# Mutations in a minibinder against an Ekhidna DUF4440 protein

Target, a DUF4440 domain-containing protein from Ekhidna, or possibly one domain of it: MKTLIAASLLFITSSLYAQSAQDEIDQQIWTPFTKAWEANDGEAFNAIHSDDVWRINPGRLLVGNEYKSRNAENMQGQIRARIIEFTFETRTSNGNNAYEVGYYRITDSSQEEPRYFVGRFHVAMKKIDGIWKIIQDWDTGEINGEKITPESLVKREFIHFE

Starting binder, 94 residues: DEEQEKYKKEFEKLFQELVELATELAENKEKSNDEEKEEEIIDKMEKVLKKLRKVWKKLSKDTKKKYMKQVYDLLDFLRDVNWWVWQEVLNAFI

The target site combined strand residues such as Asn57, Tyr104, Phe117 and Asp139 with neighboring loops and a helix bearing Arg70, Glu73 and Asn74. The binder met it with its second, third and fourth helices and its C-terminus. All structures and outcomes below are model predictions, unverified by experiment.

## The strands and their flanking loops

Step 1 changed the binder's methionine 68 to alanine and glutamine 87 to asparagine. Met68 had rested against target Gln111, and Gln87 had hydrogen-bonded to target Arg55, Asn57, Tyr104 and Asp139. The variant lost much of its predicted affinity. It could not be placed reliably on the target, leaving the effect of each shortened side chain unresolved.

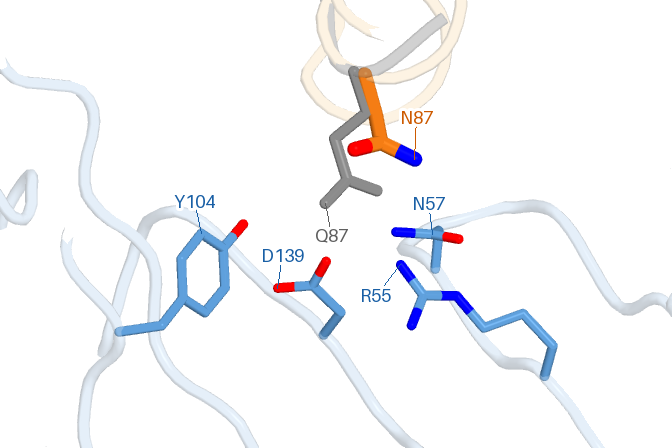
Glutamine 87 to asparagine, overlaid on the earlier pose, with the old side chain gray, the new one orange and target Arg55, Asn57, Tyr104 and Asp139 blue. Throughout, dashed lines are the polar contacts of just the one model drawn; the description keeps to bonds found in a majority of the models.

Step 2 changed leucine 75 to isoleucine and leucine 90 to phenylalanine. Both leucines had packed against target Phe117. The predicted effect on binding was unfavorable. Both replacements kept that contact and Phe90 also reached target Ile106, but binder Ile94 lost Phe117. The larger ring may have crowded this hydrophobic patch.

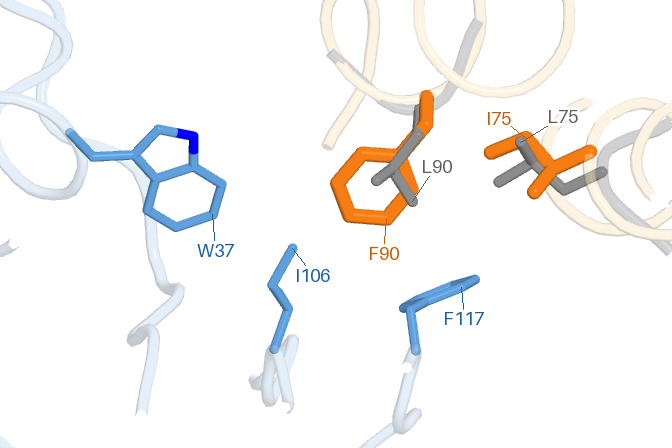
Leucine 90 to phenylalanine and leucine 75 to isoleucine, with target Trp37, Ile106 and Phe117.

Step 3 changed tyrosine 72 to lysine and asparagine 91 to aspartate. Tyr72 had hydrogen-bonded to target Asp108 and lain against Gln111, Arg115 and Phe117, while the Asn91 backbone had bonded to target Arg80. So edited, the binder was expected to bind far less strongly. No dependable pose emerged. Replacing an aromatic ring with a positive charge beside target Arg115 was a plausible cause.

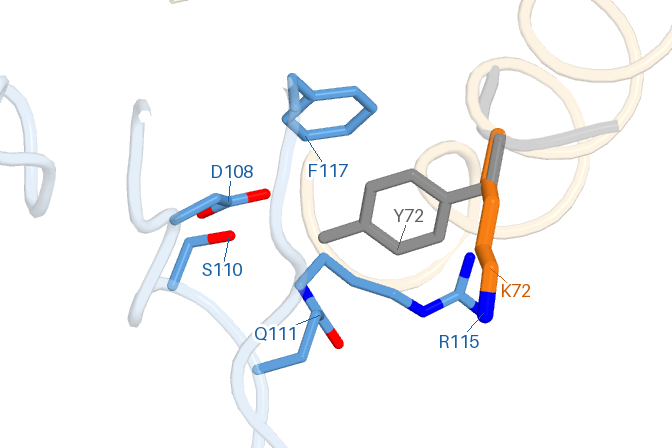
Tyrosine 72 to lysine, overlaid on the earlier pose, with target Asp108, Gln111, Arg115 and Phe117.

Step 4 changed aspartate 43, which had grazed target Arg60, to glutamate, and leucine 90, on target Phe117, to alanine. Modelled binding was much weaker than that of the best design so far. Neither new residue held a lasting contact. Alanine was probably too small to cover Phe117.

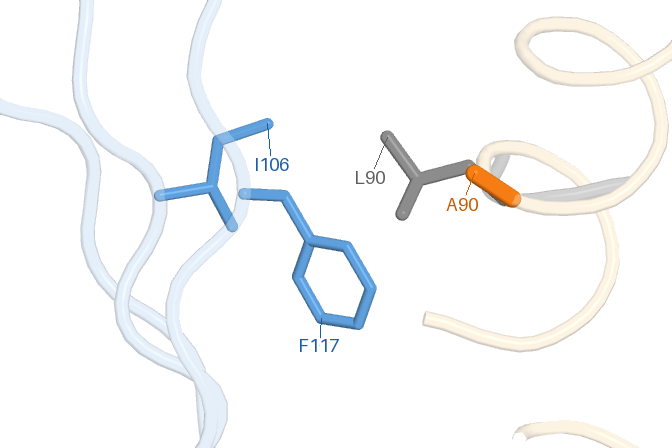
Leucine 90 to alanine, with target Ile106 and Phe117.

Step 5 changed lysine 50 to glutamine and isoleucine 94 to asparagine. Lys50 had formed a salt bridge with target Glu73; Ile94 had packed against target Asp108 and Phe117, its backbone bonding to Arg82. Predicted affinity fell sharply. Gln50 only brushed Glu73, and Asn94 moved against target Arg80. Losing both a charge pair and a nonpolar contact likely contributed.

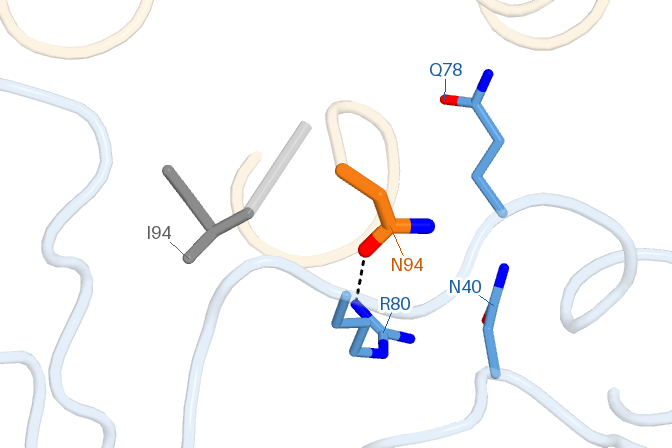
Isoleucine 94 to asparagine, with the old binder overlaid on the new pose and target Asn40, Gln78 and Arg80.

Step 6 changed arginine 79 to histidine and glutamine 87 to isoleucine. Arg79 had hydrogen-bonded to the target backbone at Gly141 and Ile148, and Gln87 to the polar group around target Tyr104. The computed effect was strongly unfavorable, and the model found no trustworthy pose. Histidine lacks arginine's reach and isoleucine's side chain cannot hydrogen-bond, so either could have been responsible.

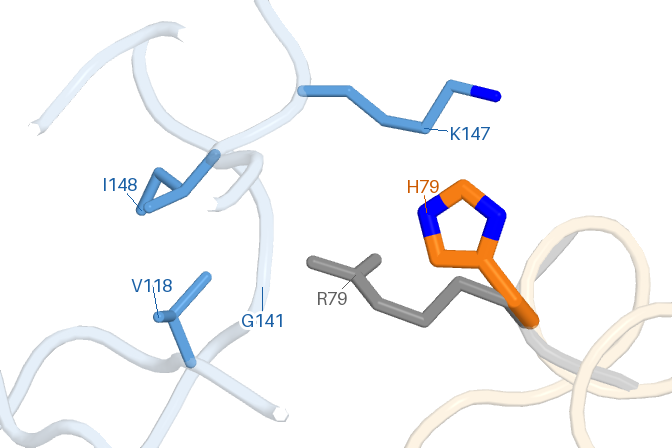
Arginine 79 to histidine, overlaid on the earlier pose, with target Val118, Gly141, Lys147 and Ile148.

Step 7 changed aspartate 80, salt-bridged to target Lys147, to glutamate, and alanine 92, at the fringe of target Arg80, to isoleucine. The binder was expected to bind about as strongly as before, and the mutations were not retained. Glu80 preserved the bridge and Ile92 stayed peripheral, although binder Lys50 lost its bridge to target Glu73. Either acid apparently suited Lys147.

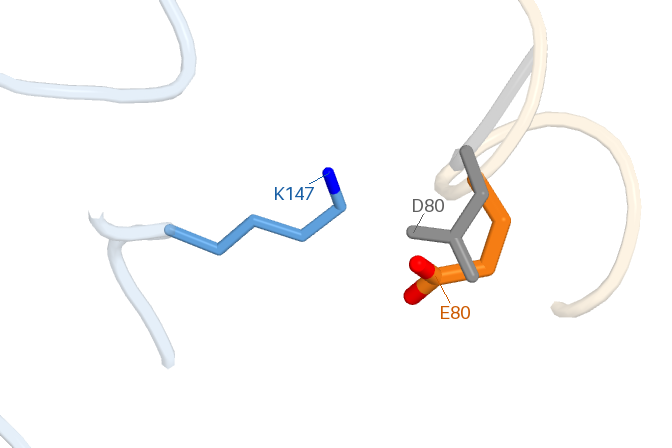
Aspartate 80 to glutamate, with target Lys147.

## The Asn57 to Asn74 region

Step 8 changed lysine 64, in faint contact with target Gln78, to glutamine, and tryptophan 84 to serine. Trp84 had lain across target Asn57, Arg60, Leu62 and Arg70. Predicted binding was weaker than that of the best design so far. Gln64 hydrogen-bonded to Gln78, but Ser84 reached only Arg60. The new bond probably could not offset the missing ring.

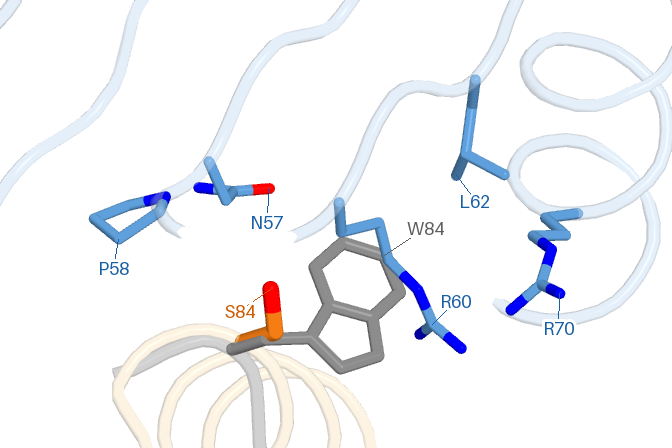
Tryptophan 84 to serine, with target Asn57, Arg60, Leu62 and Arg70.

Step 9 changed threonine 63, which had no stable target contact, to alanine, and tryptophan 84, on the same patch around target Arg60, to tyrosine. The variant gained predicted affinity and became the best design so far. Ala63 stayed clear of the target. Tyr84 packed against target Asn57 and Arg60 and hydrogen-bonded to Arg70. Binder Asp43 gained a salt bridge to Arg60, while binder Glu88 lost one to Arg70. A ring bearing a hydroxyl may have suited this polar surface, though its contribution was not isolated.

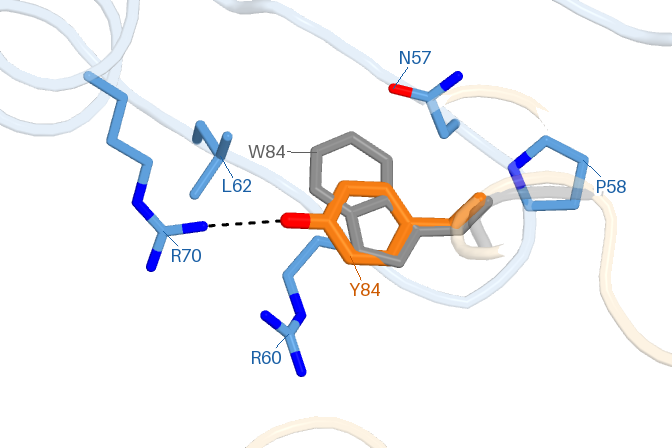
Tryptophan 84 to tyrosine, with target Asn57, Arg60, Leu62 and Arg70.

Step 10 changed lysine 50, paired with target Glu73, to methionine, and arginine 53 to alanine. Arg53 had packed against target Asn74 and bonded to its backbone, near the like charge of target Arg80. The prediction was unfavorable. Met50 lay against Glu73 without a complementary charge, and Ala53 lost contact. These losses seemingly outweighed any relief of repulsion.

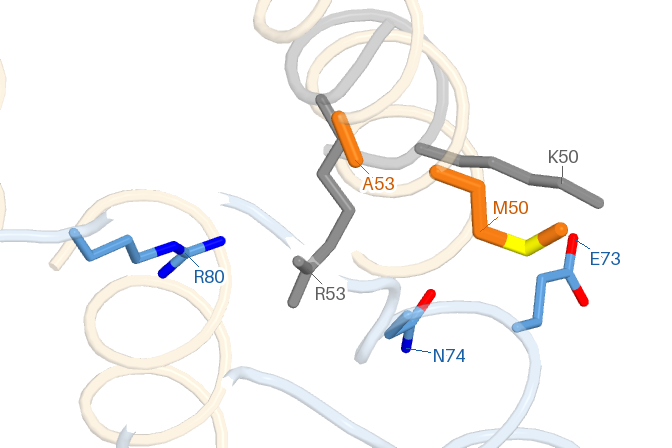
Lysine 50 to methionine and arginine 53 to alanine, with target Glu73, Asn74 and Arg80.

## Around Phe117 and Tyr104

Step 11 changed tyrosine 72 to phenylalanine and isoleucine 94 to glutamine. Both originals had contacted target Asp108 and Phe117. The edited binder was predicted to bind far less strongly and had no reliable pose. Phenylalanine lacks the hydroxyl for bonding to Asp108, and glutamine is polar where isoleucine was hydrophobic; either change might explain the loss.

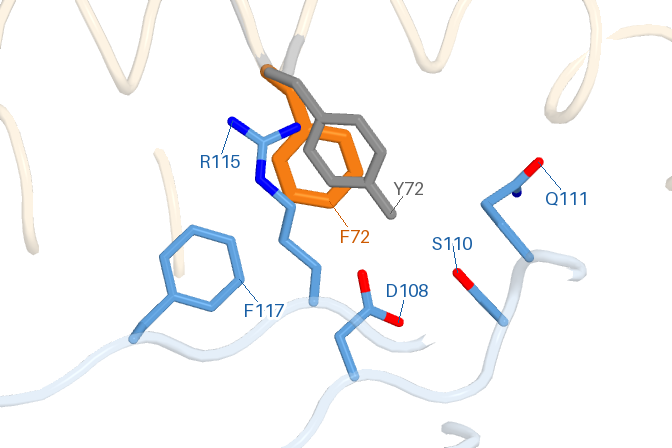
Tyrosine 72 to phenylalanine, overlaid on the earlier pose, with target Asp108, Gln111, Arg115 and Phe117.

Step 12 changed asparagine 82, a loop residue without a persistent target contact, to histidine, and tryptophan 86, against target Phe117, to tyrosine. Computed binding was stronger than that of the best design so far, and both mutations were carried forward. His82 packed against target Gly59, while Tyr86 only skimmed Phe117. Binder Arg79 gained a bond to the target Val118 backbone, and binder Gln87 lost its bonds to target Arg55 and Asn57. A closer fit at the Gly59 loop may have helped, but neither mutation was tested alone.

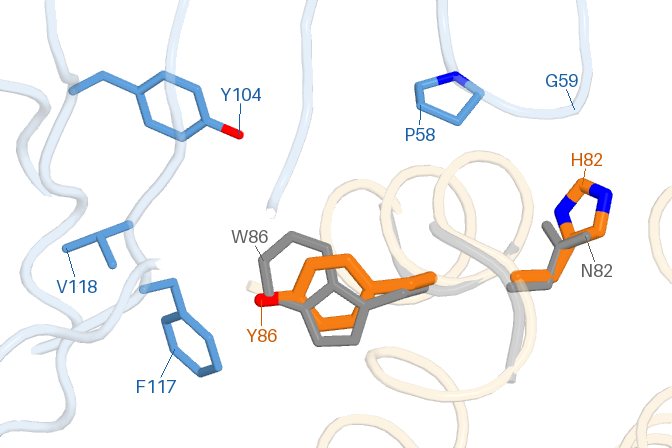
Tryptophan 86 to tyrosine and asparagine 82 to histidine, with target Pro58, Gly59, Tyr104 and Phe117.

Step 13 changed lysine 9, which made no regular target contact, to alanine, and glutamine 87, now bonded to target Tyr104, to asparagine. The variant roughly kept its predicted affinity and was not adopted. Asn87 bonded to target Asp139 instead. The loss in step 1 may therefore have reflected the mutation of Met68, or the earlier design's greater reliance on Gln87.

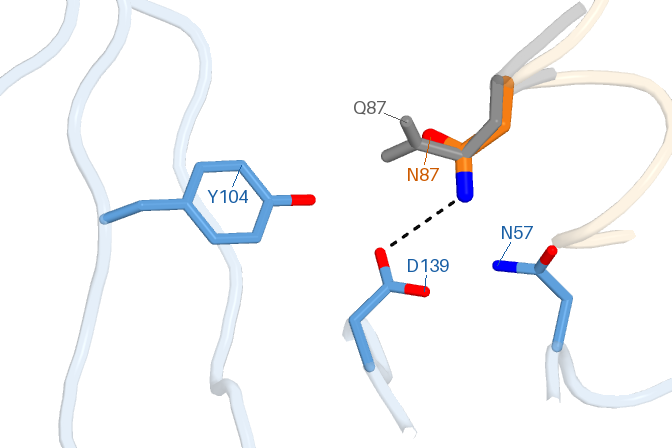
Glutamine 87 to asparagine, with target Asn57, Tyr104 and Asp139.

## The Arg60 region and the interface margins

Step 14 changed isoleucine 42, marginally touching target Arg60, to valine, and tyrosine 84 to tryptophan. Tyr84 had contacted target Asn57, Pro58, Arg60 and Arg70. The computed effect was neutral, and the best design so far stood. Val42 remained marginal, and Trp84 covered target Asn57, Gly59 and Arg60. Binder Glu88 regained its bridge to Arg70, perhaps replacing the tyrosine's hydrogen bond. Either ring appeared acceptable here.

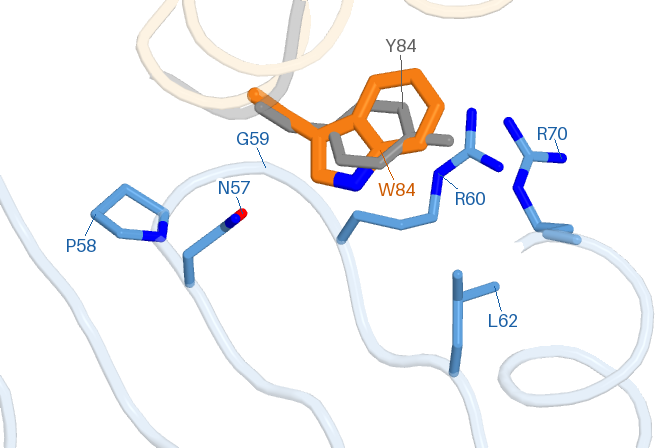
Tyrosine 84 to tryptophan, with target Asn57, Gly59, Arg60 and Arg70.

Step 15 changed lysine 65, lightly touching target Gln111, to leucine, and aspartate 76, salt-bridged to target Arg115, to isoleucine. The binder was expected to bind much less strongly, and its placement was uncertain. Removing the acidic partner of Arg115 seemed the likelier cause.

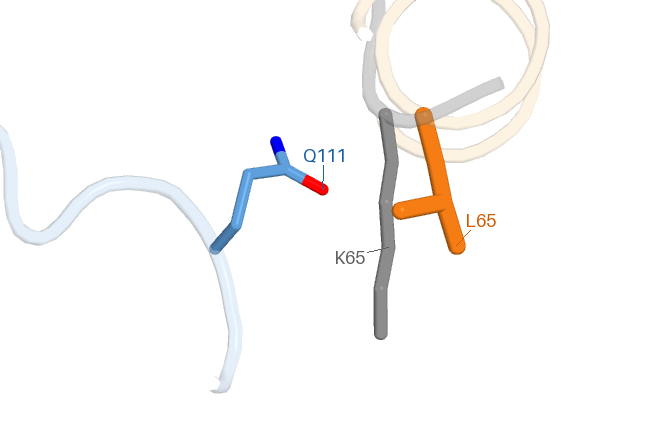
Lysine 65 to leucine, overlaid on the earlier pose, with target Gln111.

Step 16 changed glutamate 20 to lysine and lysine 69 to glutamate; neither original had consistently touched the target. Modelled binding was on par with that of the best design so far, which was kept. The new residues also stayed out of contact, probably explaining why reversing their charges mattered little.

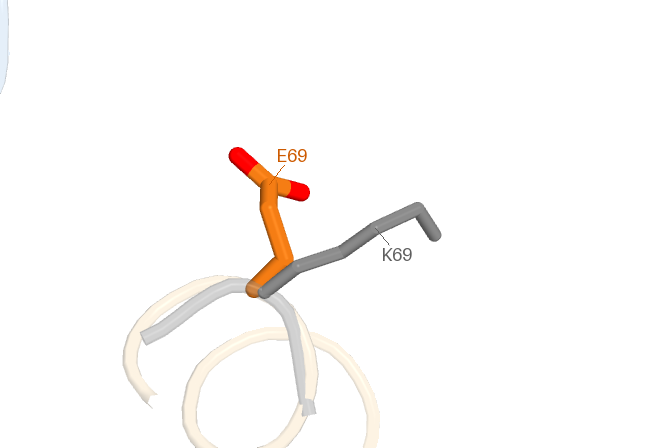
Lysine 69 to glutamate, with no target residue near enough to draw.

Step 17 changed glutamate 46, salt-bridged to target Arg60 and Arg70, to threonine, and isoleucine 94, in contact with target Arg82, Asp108 and Phe117, to methionine. The variant lost predicted affinity. Met94 preserved those contacts, whereas Thr46 held none. The missing acid was the more probable cause, although binder Glu88 picked up a bridge to Arg70.

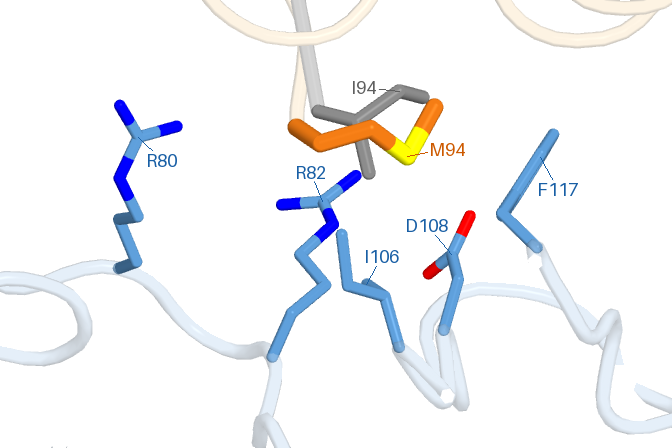
Isoleucine 94 to methionine, with target Arg82, Asp108 and Phe117.

## What the target wants from a binder

The best design overall came from step 12 and carried threonine 63 to alanine, asparagine 82 to histidine, tryptophan 84 to tyrosine and tryptophan 86 to tyrosine. It had a confidently modelled interface and was predicted to bind better than the starting design.

Final binder: DEEQEKYKKEFEKLFQELVELATELAENKEKSNDEEKEEEIIDKMEKVLKKLRKVWKKLSKDAKKKYMKQVYDLLDFLRDVHWYVYQEVLNAFI

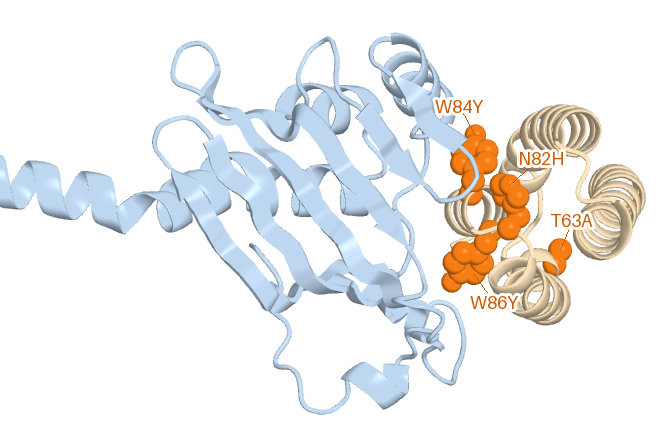
The final complex, with the target pale blue, the binder pale orange and side chains differing from the start as orange spheres.

Because mutations came in pairs, preferences at single positions remain inferences. The predictions favored covering target Phe117 with binder Tyr72, Leu75, Leu90 and a hydrophobic residue 94, with Tyr72 also bonding to target Asp108. They favored a large aromatic at binder position 84, beside His82 and the never-mutated Trp83, which spanned target Asn57, Pro58 and Asp139 to Gly141. Glutamine or asparagine served at binder position 87.

Around this core, the predictions favored acids at binder positions 46, 76 and 80, facing target Arg60 and Arg70, Arg115, and Lys147, respectively. They also favored long basic side chains at binder positions 50, 53 and 79, reaching target Glu73, Asn74, and the Val118 and Ile148 backbone, respectively. They argued against neutralizing these charges, replacing binder Tyr72, resizing Leu90, shrinking residue 84 to serine or making residue 94 polar.